Student: A tryptophan on a strand, with methionines and acidic residues around it, marks this site on a bacterial bleomycin resistance protein. The target sequence is: MKFHKLTPNLLVGDITASIDFYCNVLGFQQMMTVPETPPFDWAMLQHGEVMVMLQSRQSLGDELPELQALPGGGALLLYINVDDVDGLYAAVKDKMPVRKGLEETFYGMREFSVTDPDGFLLTFAQETRQT

The starting binder is an antibody Fv, numbered sequentially along each chain: VH: QVQLVQSGAEVKKPGASVKVSCKASGYTITSAYISWVRQAPGQGLEWMGVIYRRGTTKYAQKLQGRVTMTTDTSTSTAYMELRSLRSDDTAVYYCARRGIPPSEVWGQGTTVTVSS VL: DIQMTQSPSSLSASVGDRVTITCRASEDIKFQLSWYQQKPGKAPKLLIYAAFALATGVPSRFSGSGSGTDFTLTISSLQPEDFATYYCQQLVSGHTFGQGTKLEIK

Computed backbone of the complex, before any changes:
Amino acid sequence: MKFHKLTPNLLVGDITASIDFYCNVLGFQQMMTVPETPPFDWAMLQHGEVMVMLQSRQSLGDELPELQALPGGGALLLYINVDDVDGLYAAVKDKMPVRKGLEETFYGMREFSVTDPDGFLLTFAQETRQT
Amino acid sequence: QVQLVQSGAEVKKPGASVKVSCKASGYTITSAYISWVRQAPGQGLEWMGVIYRRGTTKYAQKLQGRVTMTTDTSTSTAYMELRSLRSDDTAVYYCARRGIPPSEVWGQGTTVTVSS
Amino acid sequence: DIQMTQSPSSLSASVGDRVTITCRASEDIKFQLSWYQQKPGKAPKLLIYAAFALATGVPSRFSGSGSGTDFTLTISSLQPEDFATYYCQQLVSGHTFGQGTKLEIK
Repeated sequence: MKFHKLTPNLLVGDITASIDFYCNVLGFQQMMTVPETPPFDWAMLQHGEVMVMLQSRQSLGDELPELQALPGGGALLLYINVDDVDGLYAAVKDKMPVRKGLEETFYGMREFSVTDPDGFLLTFAQETRQT
Repeated sequence: QVQLVQSGAEVKKPGASVKVSCKASGYTITSAYISWVRQAPGQGLEWMGVIYRRGTTKYAQKLQGRVTMTTDTSTSTAYMELRSLRSDDTAVYYCARRGIPPSEVWGQGTTVTVSS
Repeated sequence: DIQMTQSPSSLSASVGDRVTITCRASEDIKFQLSWYQQKPGKAPKLLIYAAFALATGVPSRFSGSGSGTDFTLTISSLQPEDFATYYCQQLVSGHTFGQGTKLEIK
């Protein structure tokens, strides 16, 4: 048995605002929505090999009523490796407050973090090149 | 396991109406959507419309005014009614359920023949 | 409703061949394009969604590419079970299908 892919499906309060954040601030591409015009129940967004799904509270709550009362953005951090963390930081820092600015970690990563509209934390990281 | 079972073949005269049913067996996935697609003999696929889980519908422009799509959640059944039938409405009619993320289950098809 | 034009309308090929089928949308549909396979007497089967994504259980010899208005389905090494009719479908306005491409054994 082999797992092949993990795709987060994030419960969001305002799916249109989340699409705007991921696409226009972080550079994701909107691959698909259901329905095709607002109001949306679900969206699939992609950046390179990274895929994120968004689902509205109403749509997910209709399937799983116990989730309607849960707060969004709980204790979840998405750790995302990128090709050019400095370029991404430069593109993002003027569009929104970053939670944690660029720094090099003891485990050899250069990274920064932001918070999405629902409180999900995203850390973007790149290996430091040392010889 | 979800299967879609459609109602049986129908023969109709021009001007009549037909209502095809599409019943989900197993369980109903509430985030799913039902699309209706038809295929005339020897022809390609023609999208007829979609009904979303909240009951909002969208229909092909060609069929606007002649088609109605509904669902009955208590019986897990979708319906497509096509009115004012013409001979060029002769086709196999399919229902398809679309999941999130995209996964599709298709009914077996319902043959509707319109002849005088 | 957005119109989809497939080419070619039919294609003859041998087992092991690489084949491509193209689809052009009348308007920008970004990535909202699906590919279907249909065998005679059977319901269509979803192969590709969102222009690139392989549907569950579809062999990796199938791949999709393109965005905007021009899209391609590729079968890298044709197998006997791949002889069928293929359709694209856009999911932006009117969910229209292309007219189909019949893939026949040579």

Tutor: Every structure and effect we discuss is a model's prediction, plausible but unverified by measurement.

Student: The first trial is heavy Y52R/P101R. Y52, in CDR-H2, lies against target P35 and hydrogen-bonds to E36; P101, in CDR-H3, rests on target W42 and M53. Is this a stronger or weaker binder?

Tutor: Weaker, the model predicts. R52 keeps P35 but trades E36 for the target's P39 backbone. R101 keeps proline's partners and adds a hydrogen bond to target Q55 and a salt bridge to E63. Those gains don't explain the loss; perhaps proline's rigidity matters.

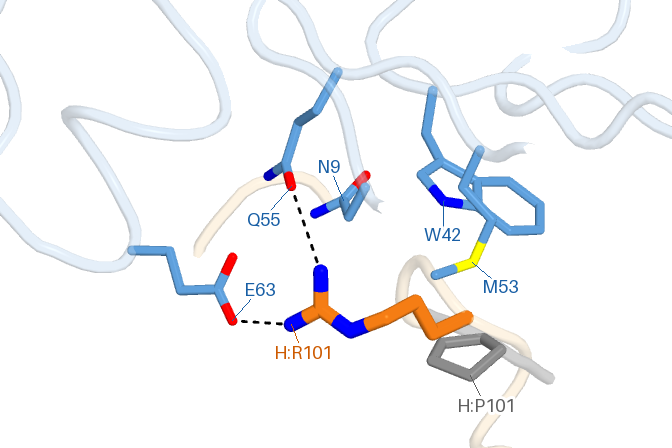
Heavy P101R near target W42, M53, Q55 and E63, with the old side chain gray, the new one orange and target residues blue. In every panel, a dashed line is a polar contact in that particular model; the text counts only contacts that most of the models share.

Student: Heavy K58 forms a salt bridge with target E36 and a hydrogen bond with T37, while heavy P102 touches target M32 and W42. How would you rate K58N/P102R?

Tutor: Most likely harmful to predicted binding. N58 only grazes E36, and R102 leaves its nonpolar partners for a salt bridge with target E63. That bridge apparently cannot repay the losses.

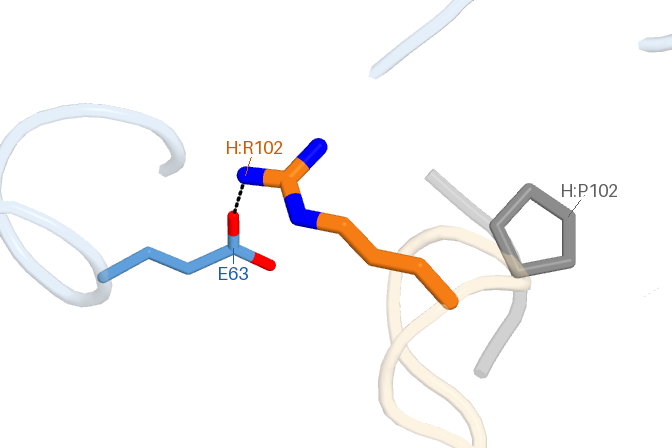
Heavy P102R with target E63, the old binder laid onto the new pose.

Student: Heavy Y33, in CDR-H1, touches target V34 and hydrogen-bonds to D41. Does Y33N/Y52F, which also changes the heavy tyrosine beside P35 and E36, strengthen or weaken the complex?

Tutor: It weakens the modelled complex. N33 hardly reaches V34, and F52 keeps only P35. Both hydrogen bonds to the target's acids disappear with the hydroxyls, a plausible cost.

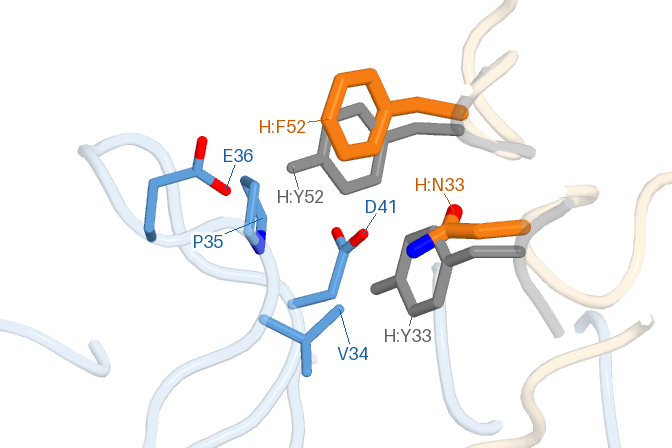
Heavy Y33N/Y52F with target V34, P35, E36 and D41.

Student: Heavy K58H/P102W replaces the lysine at target E36 and the proline on M32 and W42. Which way does binding move?

Tutor: Downward, in the prediction. H58 scarcely meets E36. W102 contacts target W42 and M53, but heavy I100 loses W42 and P101 loses M53, so the large ring may displace its neighbours.

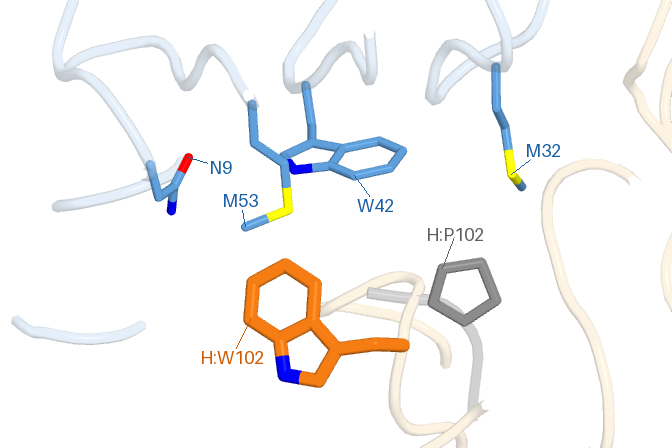
Heavy P102W with target M32, W42 and M53.

Student: Light Q32 touches target M32 and hydrogen-bonds to the T33 backbone; light F52 lies on target M31. Would Q32E/F52I hurt the grip?

Tutor: No, it is predicted to improve it, and this becomes the best design so far. E32 retains glutamine's contacts, and I52 still meets M31. Isoleucine may fit the methionine better, but the contacts don't explain the gain or apportion it.

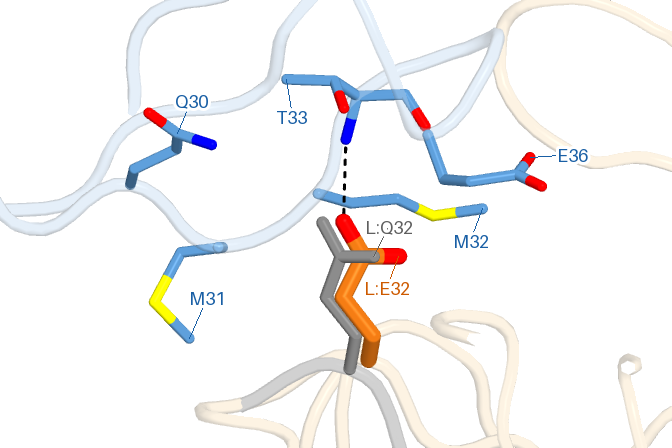
Light Q32E with target M31, M32 and T33.

Student: With those changes kept, heavy Y33 touches target V34 and heavy P101 touches M53. How does Y33M/P101L alter the interaction?

Tutor: The computed interaction is diminished. M33 just brushes V34. L101 holds M53, but heavy P102 loses target M32 and W42, and heavy K58 loses T37. Proline may be shaping the loop for its neighbour.

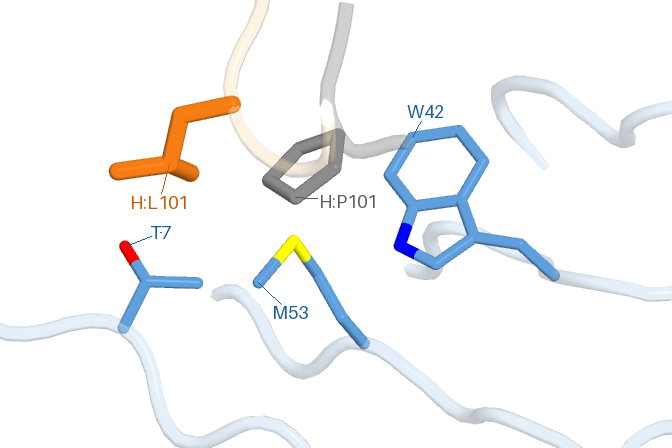
Heavy P101L with target W42 and M53.

Student: Heavy Y52 contacts target P35 and E36, and heavy I100 contacts V34 and W42. Is Y52R/I100L stronger or weaker than the best design so far?

Tutor: Stronger in the model, so both changes are carried forward. R52 keeps only P35. L100 keeps V34 and W42, and its backbone now hydrogen-bonds to target Q55 and E63. Light Y49 gains target M32 and light I52 gains M51, though heavy K58 loses T37 and heavy P102 loses M32. Leucine branches farther from the backbone than isoleucine, which may let the loop settle, but neither change is tested alone.

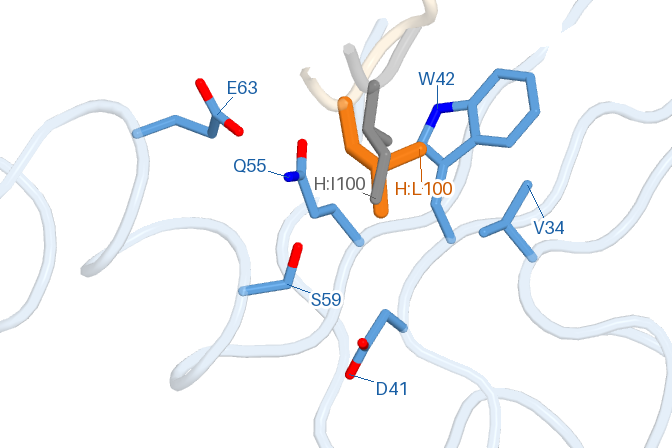
Heavy I100L with target V34, W42, Q55 and E63.

Student: From there, how would you rate heavy L100F/P101A? L100 has those contacts with target V34, W42, Q55 and E63, and P101 rests on W42 and M53.

Tutor: Most likely very harmful to predicted binding. F100 retains only W42, without the backbone hydrogen bonds, and A101 makes no lasting contact. Heavy P102 also loses W42, and light Y49 and A50 lose target M32. The loop's fit probably suffers as a whole.

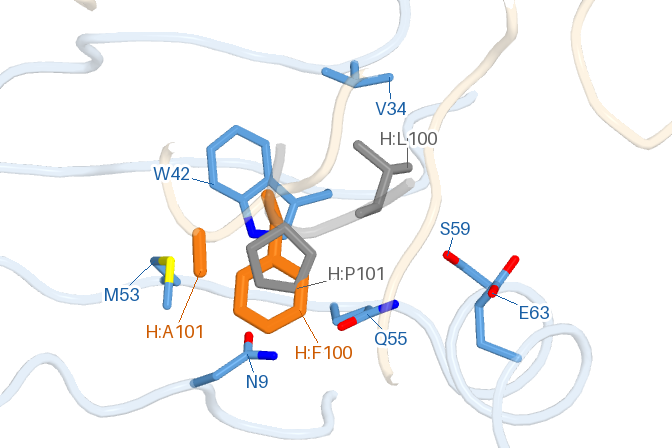
Heavy L100F/P101A with target V34, W42, M53, Q55 and E63.

Student: Light K30 has no stable contact, while light F31 lies against target Q29 and M31. Does K30R/F31Y strengthen or weaken the complex?

Tutor: Neither, by the prediction, so the best design so far stands. R30 stays unengaged and Y31 keeps the same partners, while heavy R53 picks up target Q58. The ring seems to do the work, with room for a hydroxyl.

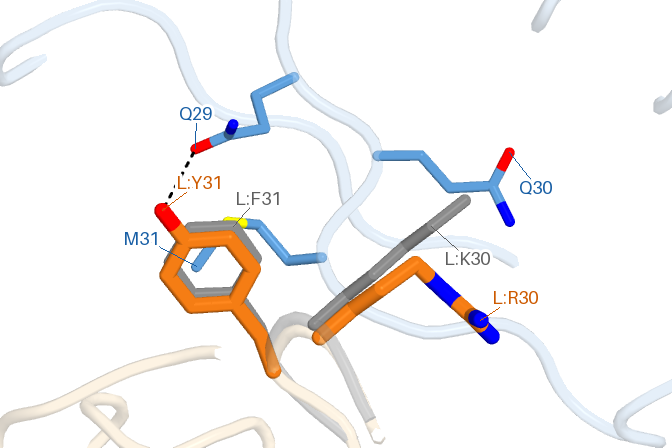
Light K30R/F31Y with target Q29, Q30 and M31.

Student: Heavy Y33W/L100F changes the tyrosine at target V34 and D41 and the leucine at V34, W42, Q55 and E63. Which way does binding go?

Tutor: Sharply downward, as modelled. Both new rings keep their nonpolar partners, but the hydrogen bonds to D41, Q55 and E63 vanish, and light Y49 loses target M32. Extra bulk seems a poor substitute for well-placed polar groups.

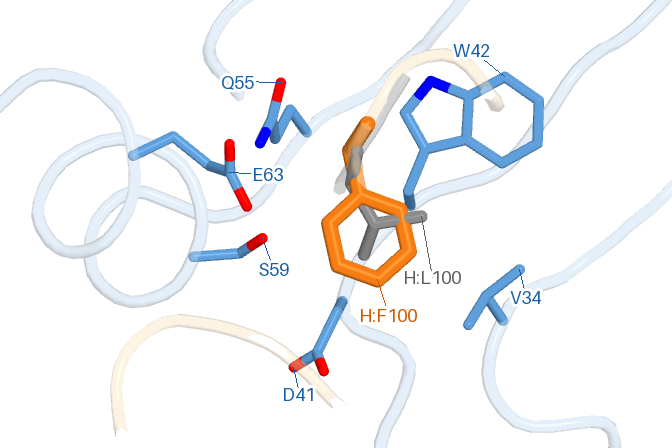
Heavy L100F with target V34, D41, W42, Q55 and E63.

Student: Heavy R53 forms a salt bridge with target D62, and heavy P101 sits on W42 and M53. Would R53N/P101M hurt the grip?

Tutor: Yes, predicted binding weakens greatly. The shorter, neutral N53 hardly reaches D62, and M101 keeps only target M53. Heavy L100 loses its backbone hydrogen bonds and P102 loses W42, again suggesting that proline organizes the loop, though the missing salt bridge may matter too.

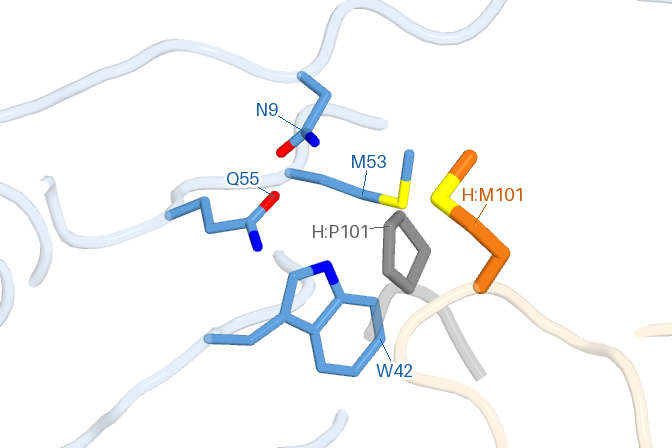
Heavy P101M with target W42, M53 and Q55.

Student: How does heavy Y33F/L100Y alter the interaction? Y33 meets target V34 and D41; L100 meets V34, W42, Q55 and E63.

Tutor: The predicted interaction is greatly diminished. F33 keeps V34 but cannot hydrogen-bond to D41, which heavy R52 now takes in a salt bridge. Y100 keeps V34 and W42 without the backbone bonds, heavy P101 loses W42, and light Y49 loses target M32. A ring at heavy 100 may crowd the loop.

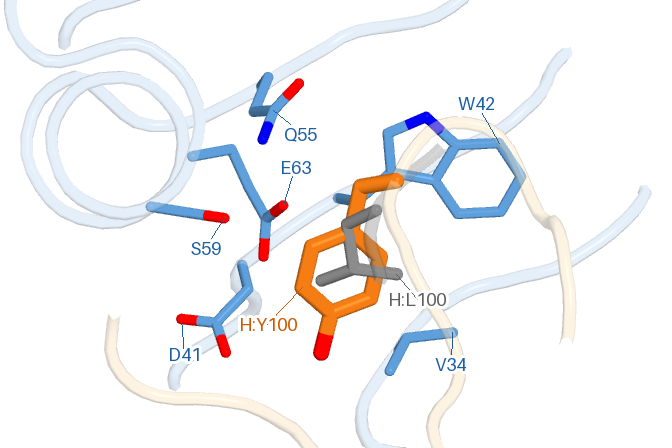
Heavy L100Y with target V34, W42, Q55 and E63.

Student: Heavy A32 has no steady partner, unlike L100 with its hold on target V34, W42, Q55 and E63. Is A32L/L100K stronger or weaker?

Tutor: It is expected to be weaker. L32 finds no partner either. K100 keeps W42 and forms a salt bridge with E63, but gives up V34 and the backbone bonds. Heavy R97 loses its own bridge to E63, so lysine may merely replace an existing pairing. Heavy Y33 also loses target D41 and P101 loses M53, despite some gains in CDR-H1 and CDR-H2.

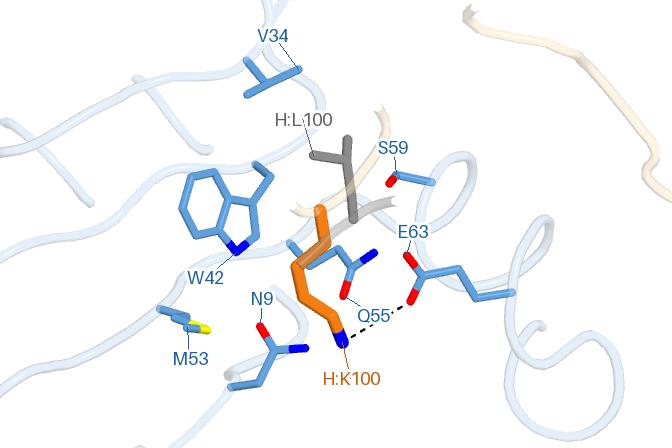
Heavy L100K with target V34, W42, Q55 and E63.

Student: Heavy R54 hydrogen-bonds to target Q58, and L100 still has V34, W42, Q55 and E63. How would you rate R54E/L100F?

Tutor: Most likely harmful, going by the model. E54 loses Q58 and brings negative charge toward an acidic region. F100 keeps V34 and W42 but again lacks the backbone bonds, and heavy P101 loses W42. Either change could contribute.

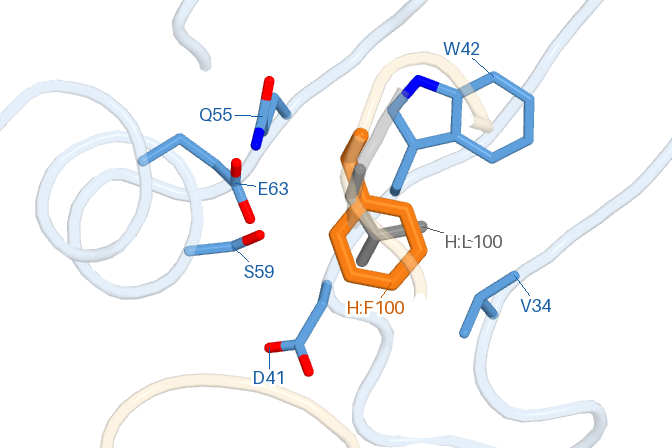
Heavy L100F with target V34, W42, Q55 and E63.

Student: Light F31 lies on target Q29 and M31; light E32 touches M32 and hydrogen-bonds to the T33 backbone. Does F31L/E32L strengthen or weaken the complex?

Tutor: It weakens the predicted complex greatly. The model cannot place this variant reliably, so its contacts are unknown. Losing both a flat ring and a hydrogen-bonding side chain may unseat CDR-L1.

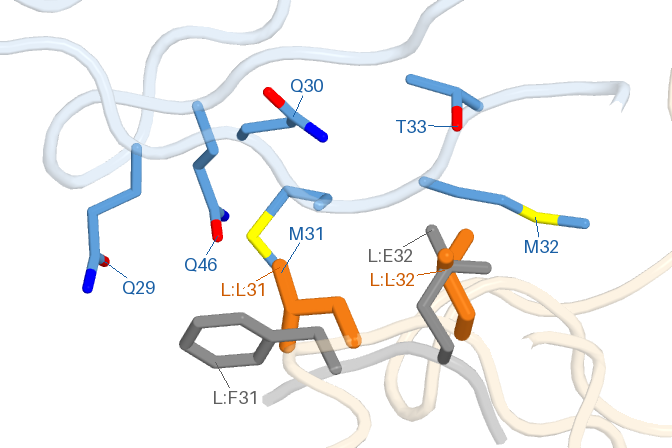
Light F31L/E32L with target Q29, M31, M32 and T33, the variant laid onto the earlier design's pose.

Student: Which design comes out best overall?

Tutor: The one with light Q32E/F52I and heavy Y52R/I100L, predicted to bind better than the start, with a confidently modelled interface: VH: QVQLVQSGAEVKKPGASVKVSCKASGYTITSAYISWVRQAPGQGLEWMGVIRRRGTTKYAQKLQGRVTMTTDTSTSTAYMELRSLRSDDTAVYYCARRGLPPSEVWGQGTTVTVSS VL: DIQMTQSPSSLSASVGDRVTITCRASEDIKFELSWYQQKPGKAPKLLIYAAIALATGVPSRFSGSGSGTDFTLTISSLQPEDFATYYCQQLVSGHTFGQGTKLEIK

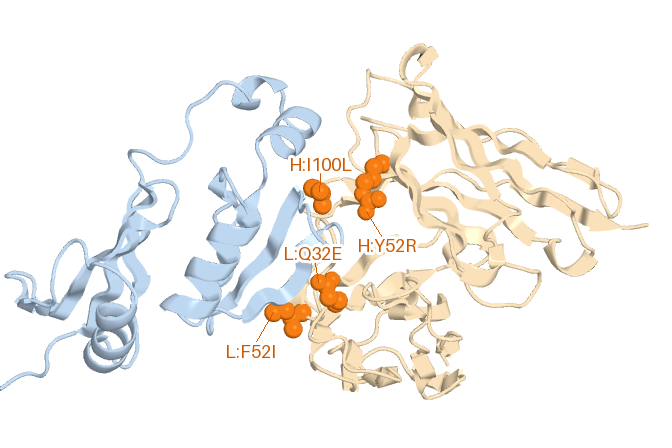
The whole final complex, target pale blue and binder pale orange, with side chains that differ from the start as orange spheres.

Student: What does this target want from a binder?

Tutor: The changes come in pairs, so preferences at single positions are inferences. The predictions favor compact, nonpolar residues around target W42: leucine at heavy 100, with its backbone bonded to Q55 and E63, and prolines at heavy 101 and 102. They favor tyrosine at heavy 33, which serves both target V34 and D41, and basic residues facing the acids: heavy R53 at D62, K58 at E36 and R97 at E63.

Along the target's methionines, they favor an aromatic ring at light 31, a hydrogen-bonding side chain such as glutamate at light 32, and nonpolar contact from light Y49 and I52. They argue against rings or lysine at heavy 100, replacing either proline, and giving up established hydrogen bonds for extra bulk or a new salt bridge.